# Designing a minibinder for the exodeoxyribonuclease 7 small subunit

Target, the bacterial exodeoxyribonuclease 7 small subunit: MSAKKSFEESMADLEKIVRKLEAGDISLDDSLSEFEKGVSLLRDCEKKLDEAKGKVEQLINDASGGIRSVSFEIKE

Starting binder: PEDDEAREAREISRRIVRLFLEEIAAIEEAREIAREIEDSEDPDPDDIARLGQLLASARPAQSELPSLLPELRSRSS

In silico complex, binder last:
Amino acid sequence: MSAKKSFEESMADLEKIVRKLEAGDISLDDSLSEFEKGVSLLRDCEKKLDEAKGKVEQLINDASGGIRSVSFEIKE
Amino acid sequence: PEDDEAREAREISRRIVRLFLEEIAAIEEAREIAREIEDSEDPDPDDIARLGQLLASARPAQSELPSLLPELRSRSS
């Protein structure tokens, strides 16, 4: 349950971290700890989105019929 | 002077906050587009292209943020 966070939990925690840092209401040591947590959460989210991007790029290739060689030459 | 390193650490912290905010906004939008595409029976090619652009714009923060934290830590002493 606590091993890995869901994407939604990671984003919510990341937003909380940013709000704490913006408020400037915490010590520098606590800020460093929060930054480290934020970087880890960000990497998790980006990794999941990178996987989704790979699926999306495959769909683009299928729909475009070989758009790789010339960008958006979708028509025949 | 040496005491000004604490002030520079605060400037680095503000840069990190700004990068986090930009990254979060891009990731949130990319996530919504990705979910719509995965749930859609007929995904819009324009949404697929936007997803790629948003993820590309998020990559500089991926490499920049981790390098800033050690700098911040070393200057906060």
């Amino acid at each position: 349950m606590s091993a890995k966070k869901s994407f939604e939990e990671s984003m919510a925690d990341l937003e909380k971290i940013v709000r704490k840092l913006e408020a400037g209401d915490i010590s520098l040591d606590d800020s460093l700890s929060e930054f480290e947590k934020g970087v880890s959460l960000l990497r998790d989210c980006e990794k999941k989105l990178d996987e989704a991007k790979g699926k999306v790029e495959q769909l683009i290739n299928d729909a475009s019929g070989g758009i790789r060689s010339v960008s958006f030459e979708i028509k025949e | 002077p040496e005491d000004d390193e604490a002030r520079e650490a605060r400037e680095i912290s503000r840069r990190i906050v700004r990068l986090f905010l930009e990254e979060i906004a891009a990731i949130e939008e990319a996530r919504e587009i990705a979910r719509e595409i995965e749930d859609s029976e007929d995904p819009d090619p324009d949404d697929i292209a936007r997803l790629g652009q948003l993820l590309a714009s998020a990559r500089p923060a991926q490499s920049e943020l981790p390098s800033l934290l050690p700098e911040l830590r070393s200057r906060s002493s």

All structures here were modeled, and all effects on binding are computed estimates that no experiment has tested.

## Across the three binder helices

In round 1, the binder with valine in place of Ile16 showed no change in predicted affinity. Both side chains rested against target Phe35, so this helix 1 position apparently tolerated the loss of one carbon. The starting design remained the running best.

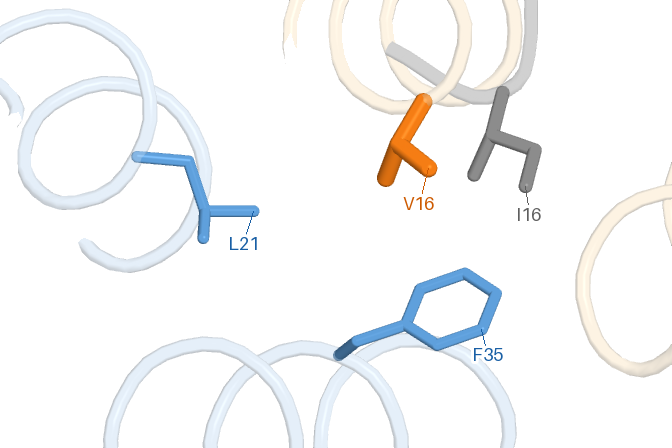
Valine in place of binder Ile16 near target Leu21 and Phe35, with the old side chain gray, the new one orange and target residues blue. Only one of the repeated predictions is pictured each time, with dashes for its possible hydrogen bonds; the text goes by what most predictions agree on, which may be fewer bonds.

Round 2 checked asparagine in place of both Glu23 and Arg31 in silico, and it looked like a wash. The two helix 1 positions kept their respective contacts with target Leu42 and Phe7. Removing the negative charge near target Glu46 brought no net benefit in this pairing, and neither substitution was kept.

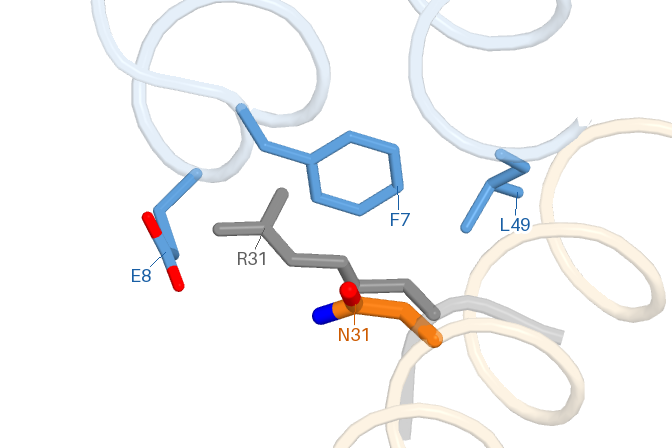
Asparagine in place of binder Arg31, with target Phe7, Glu8 and Leu49.

Following phenylalanine in place of Leu51 in round 3, the complex showed improved predicted binding. From helix 2, the leucine had reached only target Lys53, whereas the ring also met Ala52, Val56 and Phe72. Binder Ala30 picked up target Leu49, while binder Ile48 lost target Val56. The broader aromatic side chain probably covered this largely nonpolar patch more fully, and it was carried forward.

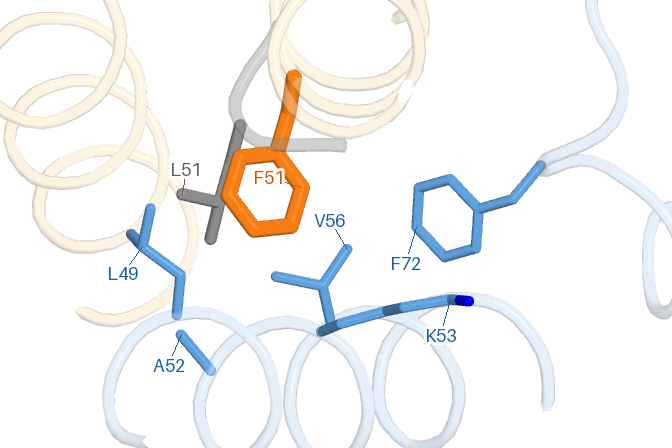
Phenylalanine in place of binder Leu51, with target Leu49, Ala52, Lys53, Val56 and Phe72.

In round 4, lysine in place of Ile27 and leucine in place of Ser76 made the binder superior to the running best in modeled binding. The lysine retained the isoleucine's contacts with target Phe7, Met11, Cys45 and Leu49, added Leu42, and formed a salt bridge with Glu46. Lysine can suit such a site because its hydrocarbon stem lies along nonpolar surface while its tip reaches an acid. On helix 3, the leucine touched target Leu32 as well as the serine's partner, Leu28. Either substitution could have contributed, and both were kept.

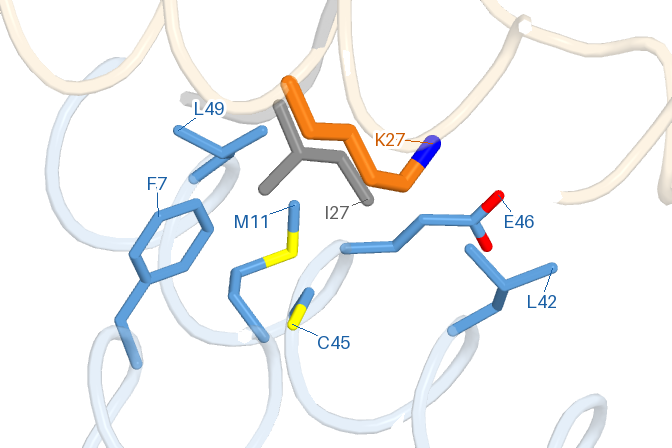
Lysine in place of binder Ile27, with target Phe7, Met11, Leu42, Cys45, Glu46 and Leu49.

## The two ends of the helix 1 contact face

Round 5 set valine in place of Ile16 and arginine in place of Val17 against the running best, and the predicted advantage went to the running best. Binder position 16 still met target Phe35. The arginine kept the old valine's contacts with target Leu21 and Glu22 but lost Phe35, and binder Phe20 lost target Val39. Since valine at 16 had been harmless in round 1, the long, charged arginine was the likelier cause.

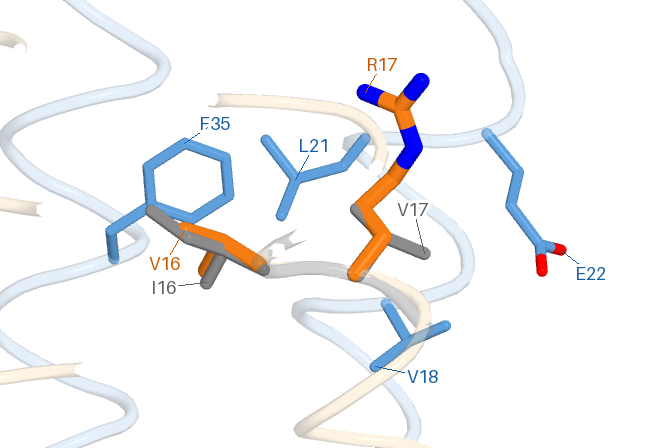
Arginine in place of binder Val17 and valine in place of Ile16, with target Val18, Leu21, Glu22 and Phe35.

The round 6 variant, with lysine in place of Glu23 and leucine in place of Lys27, was predicted to associate less readily than the running best. The leucine held on to target Phe7, Met11 and Cys45 but gave up Leu42, Leu49 and the Glu46 salt bridge. The new lysine at 23 touched target Leu42 without taking over that bridge. A positive charge merely in the neighborhood seemed a poor replacement, although the two effects were not separated.

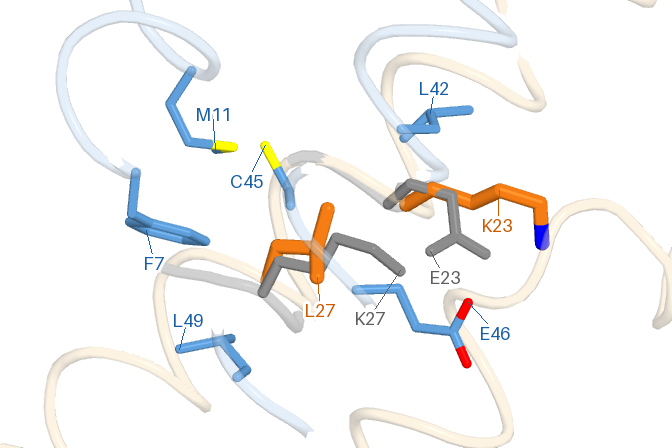
Leucine in place of binder Lys27 and lysine in place of Glu23, with target Phe7, Met11, Leu42, Cys45, Glu46 and Leu49.

In round 7, methionine in place of Arg31 with valine in place of Leu69 gave no change in computed affinity. The methionine kept target Phe7 and exchanged the arginine's salt bridge to Glu8 for contacts with Lys48, Leu49 and Ala52. On helix 3, the shorter valine retained target Phe35 but lost Glu36. Gains and losses may have canceled, and the running best stood.

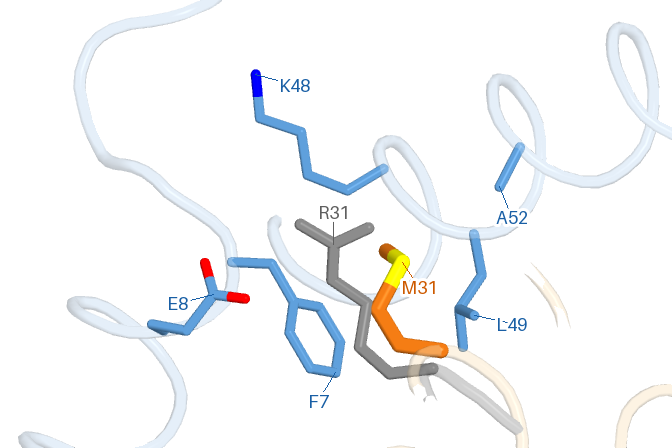
Methionine in place of binder Arg31, with target Phe7, Glu8, Lys48, Leu49 and Ala52.

Round 8 tested methionine in place of Arg31 with tyrosine in place of Ala34, which looked like an upgrade in silico. The methionine again gave up the bridge to target Glu8, and lay against Phe7 and Leu49. The alanine had only grazed target Ala52, but the tyrosine spread across Ala52, Lys55 and Val56. Filling that space with a ring was a plausible source of the gain, though tyrosine was never tried alone. Both substitutions entered the running best.

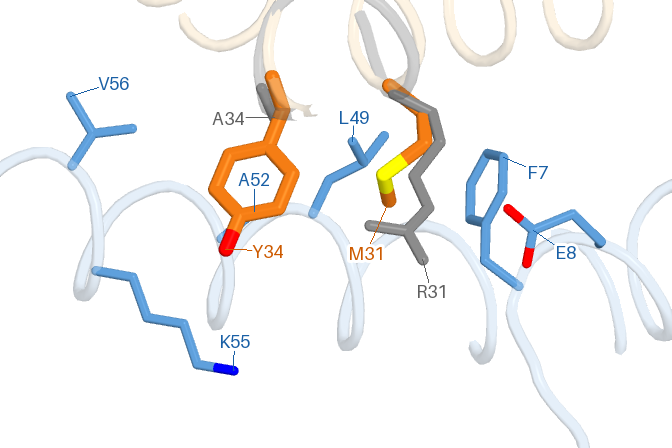
Methionine in place of binder Arg31 and tyrosine in place of Ala34, with target Phe7, Glu8, Leu49, Ala52, Lys55 and Val56.

## The middle of helix 1

With lysine in place of Leu21 and leucine in place of Gln62, the round 9 complex showed impaired predicted binding. The lysine stayed against target Val18 and added a salt bridge to Glu22, while binder position 62, on helix 3, made only glancing contact with target Glu46 before and after. The contacts did not explain the decline. An exposed salt bridge may have been worth less than leucine's nonpolar cover of target Val18. The pair was dropped.

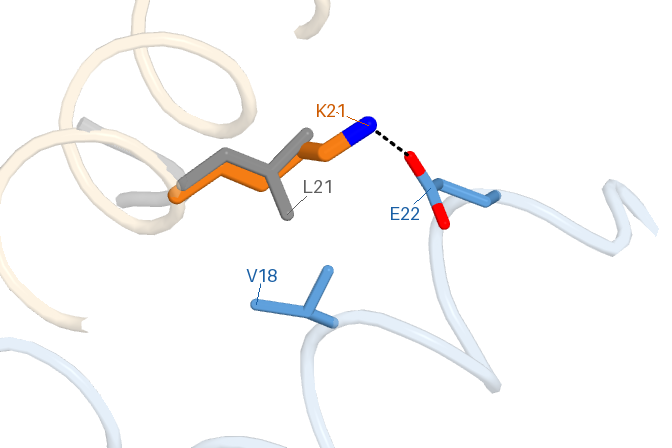
Lysine in place of binder Leu21, with target Val18 and Glu22.

In round 10, aspartate in place of Glu23 left the binder inferior to the running best in expected binding. The shorter acid still touched target Leu42 and no longer sat close to the like charge of Glu46, but binder Ala30 lost target Leu49. Aspartate's poor helix propensity may have outweighed any relief from repulsion, though the cause was uncertain.

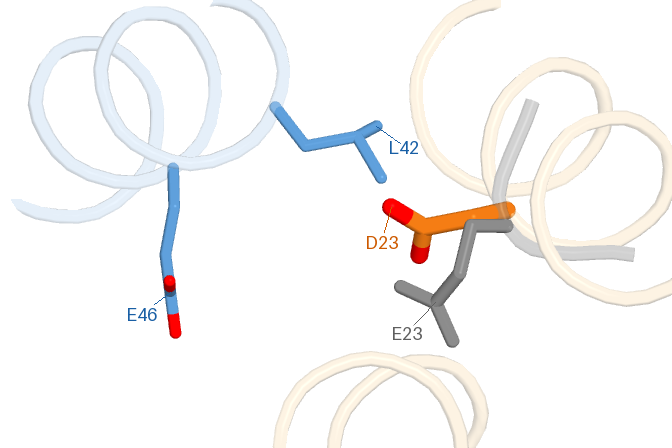
Aspartate in place of binder Glu23, with target Leu42 and Glu46.

Round 11 compared arginine in place of Val17 plus lysine in place of Leu21 with the running best, which held the predicted advantage. The arginine preserved contact with target Leu21 and Phe35, and the lysine kept Val18 and again bridged to Glu22. Farther along the helix, binder Ala30 and Ile37 lost target Leu49 and Val56, respectively. Together with rounds 5 and 9, this suggested that the patch preferred nonpolar partners despite the nearby acid.

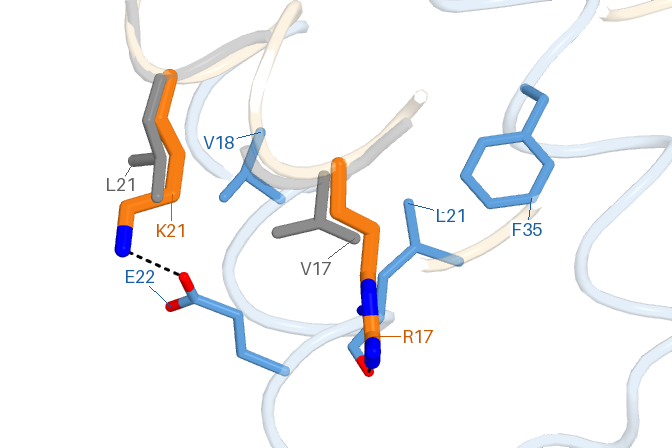
Arginine in place of binder Val17 and lysine in place of Leu21, with target Val18, Leu21, Glu22 and Phe35.

Given valine in place of Phe20 in round 12, the binder was predicted to associate far less readily than the running best. The ring had spanned target Leu14 and Val18 on one side and Phe35, Gly38, Val39 and Leu42 on the other, where glycine's lack of a side chain leaves room for a bulky partner. Valine reached only the first side. Binder Lys27 also lost target Cys45, and binder Ala30 lost target Leu49. This single substitution marked the phenylalanine as a likely anchor.

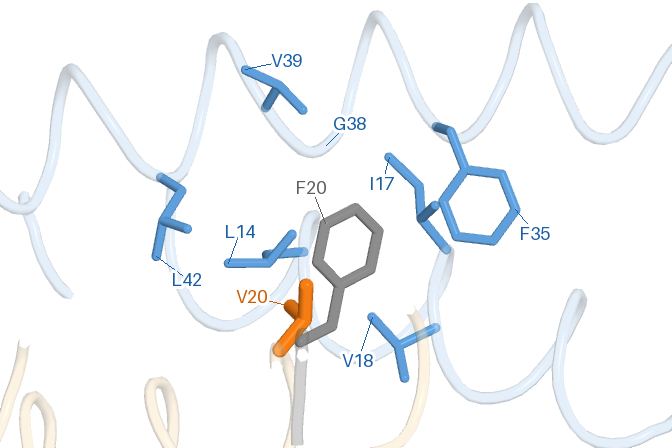
Valine in place of binder Phe20, with target Leu14, Ile17, Val18, Phe35, Gly38, Val39 and Leu42.

In round 13, arginine in place of Ile16 with lysine in place of Ile24 produced a large loss in predicted affinity. The arginine still met target Phe35, and the lysine still met Met11, Leu14 and Glu15, without forming a salt bridge. Binder Ser13 and Val17 both lost target Phe35, although other contacts appeared. Burying unpaired charges against mostly nonpolar surface was probably costly, but the share of each was unknown. Both isoleucines stayed.

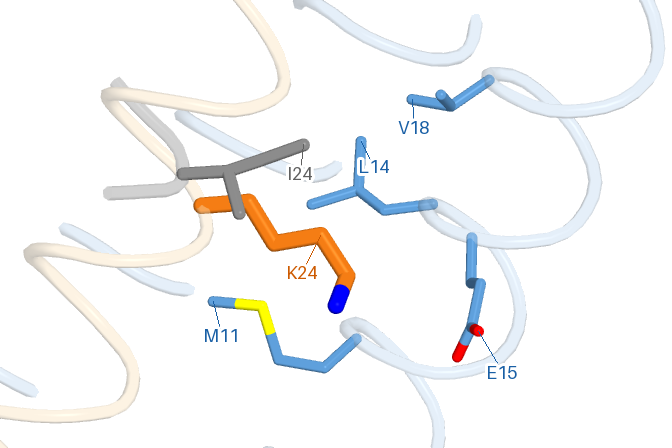
Lysine in place of binder Ile24, with target Met11, Leu14, Glu15 and Val18.

## The rim and core of the helix 1 face

Modeled in round 14, alanine in place of Ser13 with arginine in place of Glu28 looked like a wash. The alanine touched target Phe35 as the serine had. The arginine turned a like-charge approach to target Glu15 into a salt bridge but lost contact with Met11. The trade may have been even, and neither substitution was adopted.

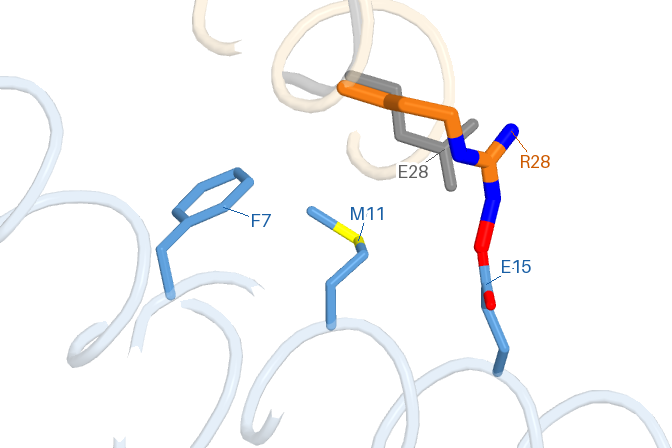
Arginine in place of binder Glu28, with target Phe7, Met11 and Glu15.

Following asparagine in place of Arg10 and valine in place of Phe20 in round 15, the complex showed severely impaired binding in the model. The arginine had made no lasting contact, and the asparagine only brushed target Leu28. The valine again lost target Phe35, Gly38, Val39 and Leu42. In light of round 12, removing the ring was probably enough to explain the result.

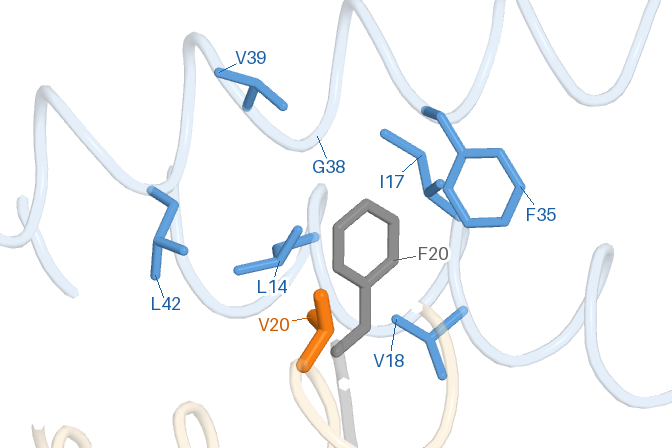
Valine in place of binder Phe20, with target Leu14, Ile17, Val18, Phe35, Gly38, Val39 and Leu42.

In round 16, alanine in place of Ser13 and lysine in place of Arg18 put the binder on par with the running best in predicted binding. Binder position 13 kept target Phe35, and neither side chain at 18 engaged the target consistently. Binder Ile37 lost target Val56 at no evident cost. These conservative substitutions were not kept.

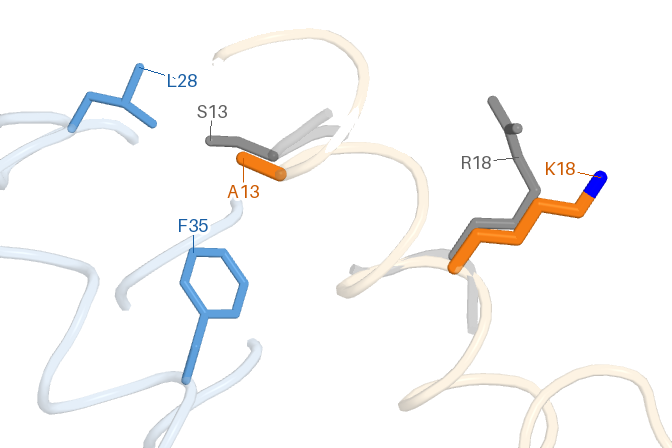
Alanine in place of binder Ser13 and lysine in place of Arg18, with target Leu28 and Phe35.

Round 17 weighed valine in place of both Lys27 and Met31 against the running best, and the computed advantage lay heavily with the running best. Valine at 27 retained target Phe7 and Met11 but lost Leu42, Cys45, Leu49 and the Glu46 salt bridge. Valine at 31 kept target Phe7 but lost Leu49, and binder Glu28 and Ala30 lost their contacts too. The short side chains apparently could not span this surface, and a new bridge from binder Arg59 to target Asp50 did not compensate.

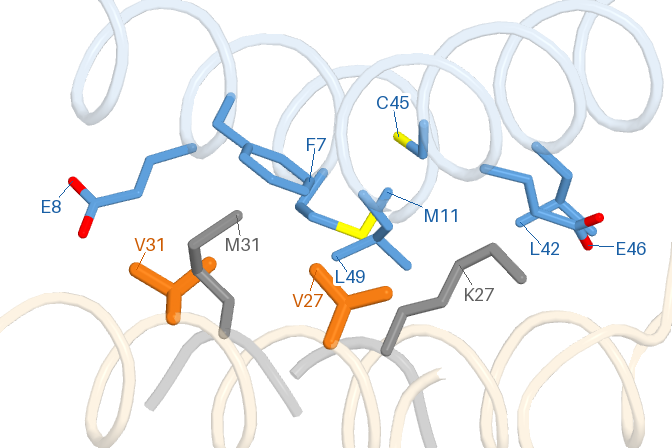
Valine in place of binder Lys27 and Met31, with target Phe7, Glu8, Met11, Leu42, Cys45, Glu46 and Leu49.

## The whole interface

The overall best was the round 8 design, carrying Lys27, Met31, Tyr34, Phe51 and Leu76. It was predicted to bind far better than the starting design, with a confidently modeled interface.

Final binder: PEDDEAREAREISRRIVRLFLEEIAAKEEAMEIYREIEDSEDPDPDDIARFGQLLASARPAQSELPSLLPELRSRLS

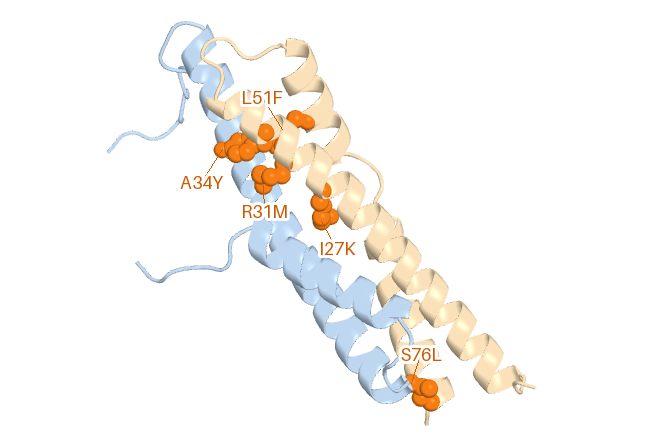
The final complex, with the target pale blue, the binder pale orange and the side chains that differ from the start shown as orange spheres.

The predictions favored a long, mostly nonpolar binder face centered on helix 1. The clearest need was a large ring at binder position 20, filling the space between target Leu14, Val18, Phe35 and Leu42. Around it, they favored aliphatic side chains at binder positions 16, 17, 21 and 24. Binder position 27 did best with lysine, long enough to cross nonpolar surface and pair with target Glu46.

Near target Ala52 and Val56, the models favored phenylalanine at binder position 51 and, in combination, tyrosine at 34 with methionine at 31. Leucine at binder position 76, facing target Leu28, was supported only alongside Lys27.

The predictions argued against shrinking binder position 20, shortening 27 and 31 together, placing aspartate at 23, or putting positive charges into the aliphatic cluster. New salt bridges to target Glu15 or Glu22 brought no net predicted gain in the variants tried, so the models favored charge pairing where the nonpolar fit was also preserved.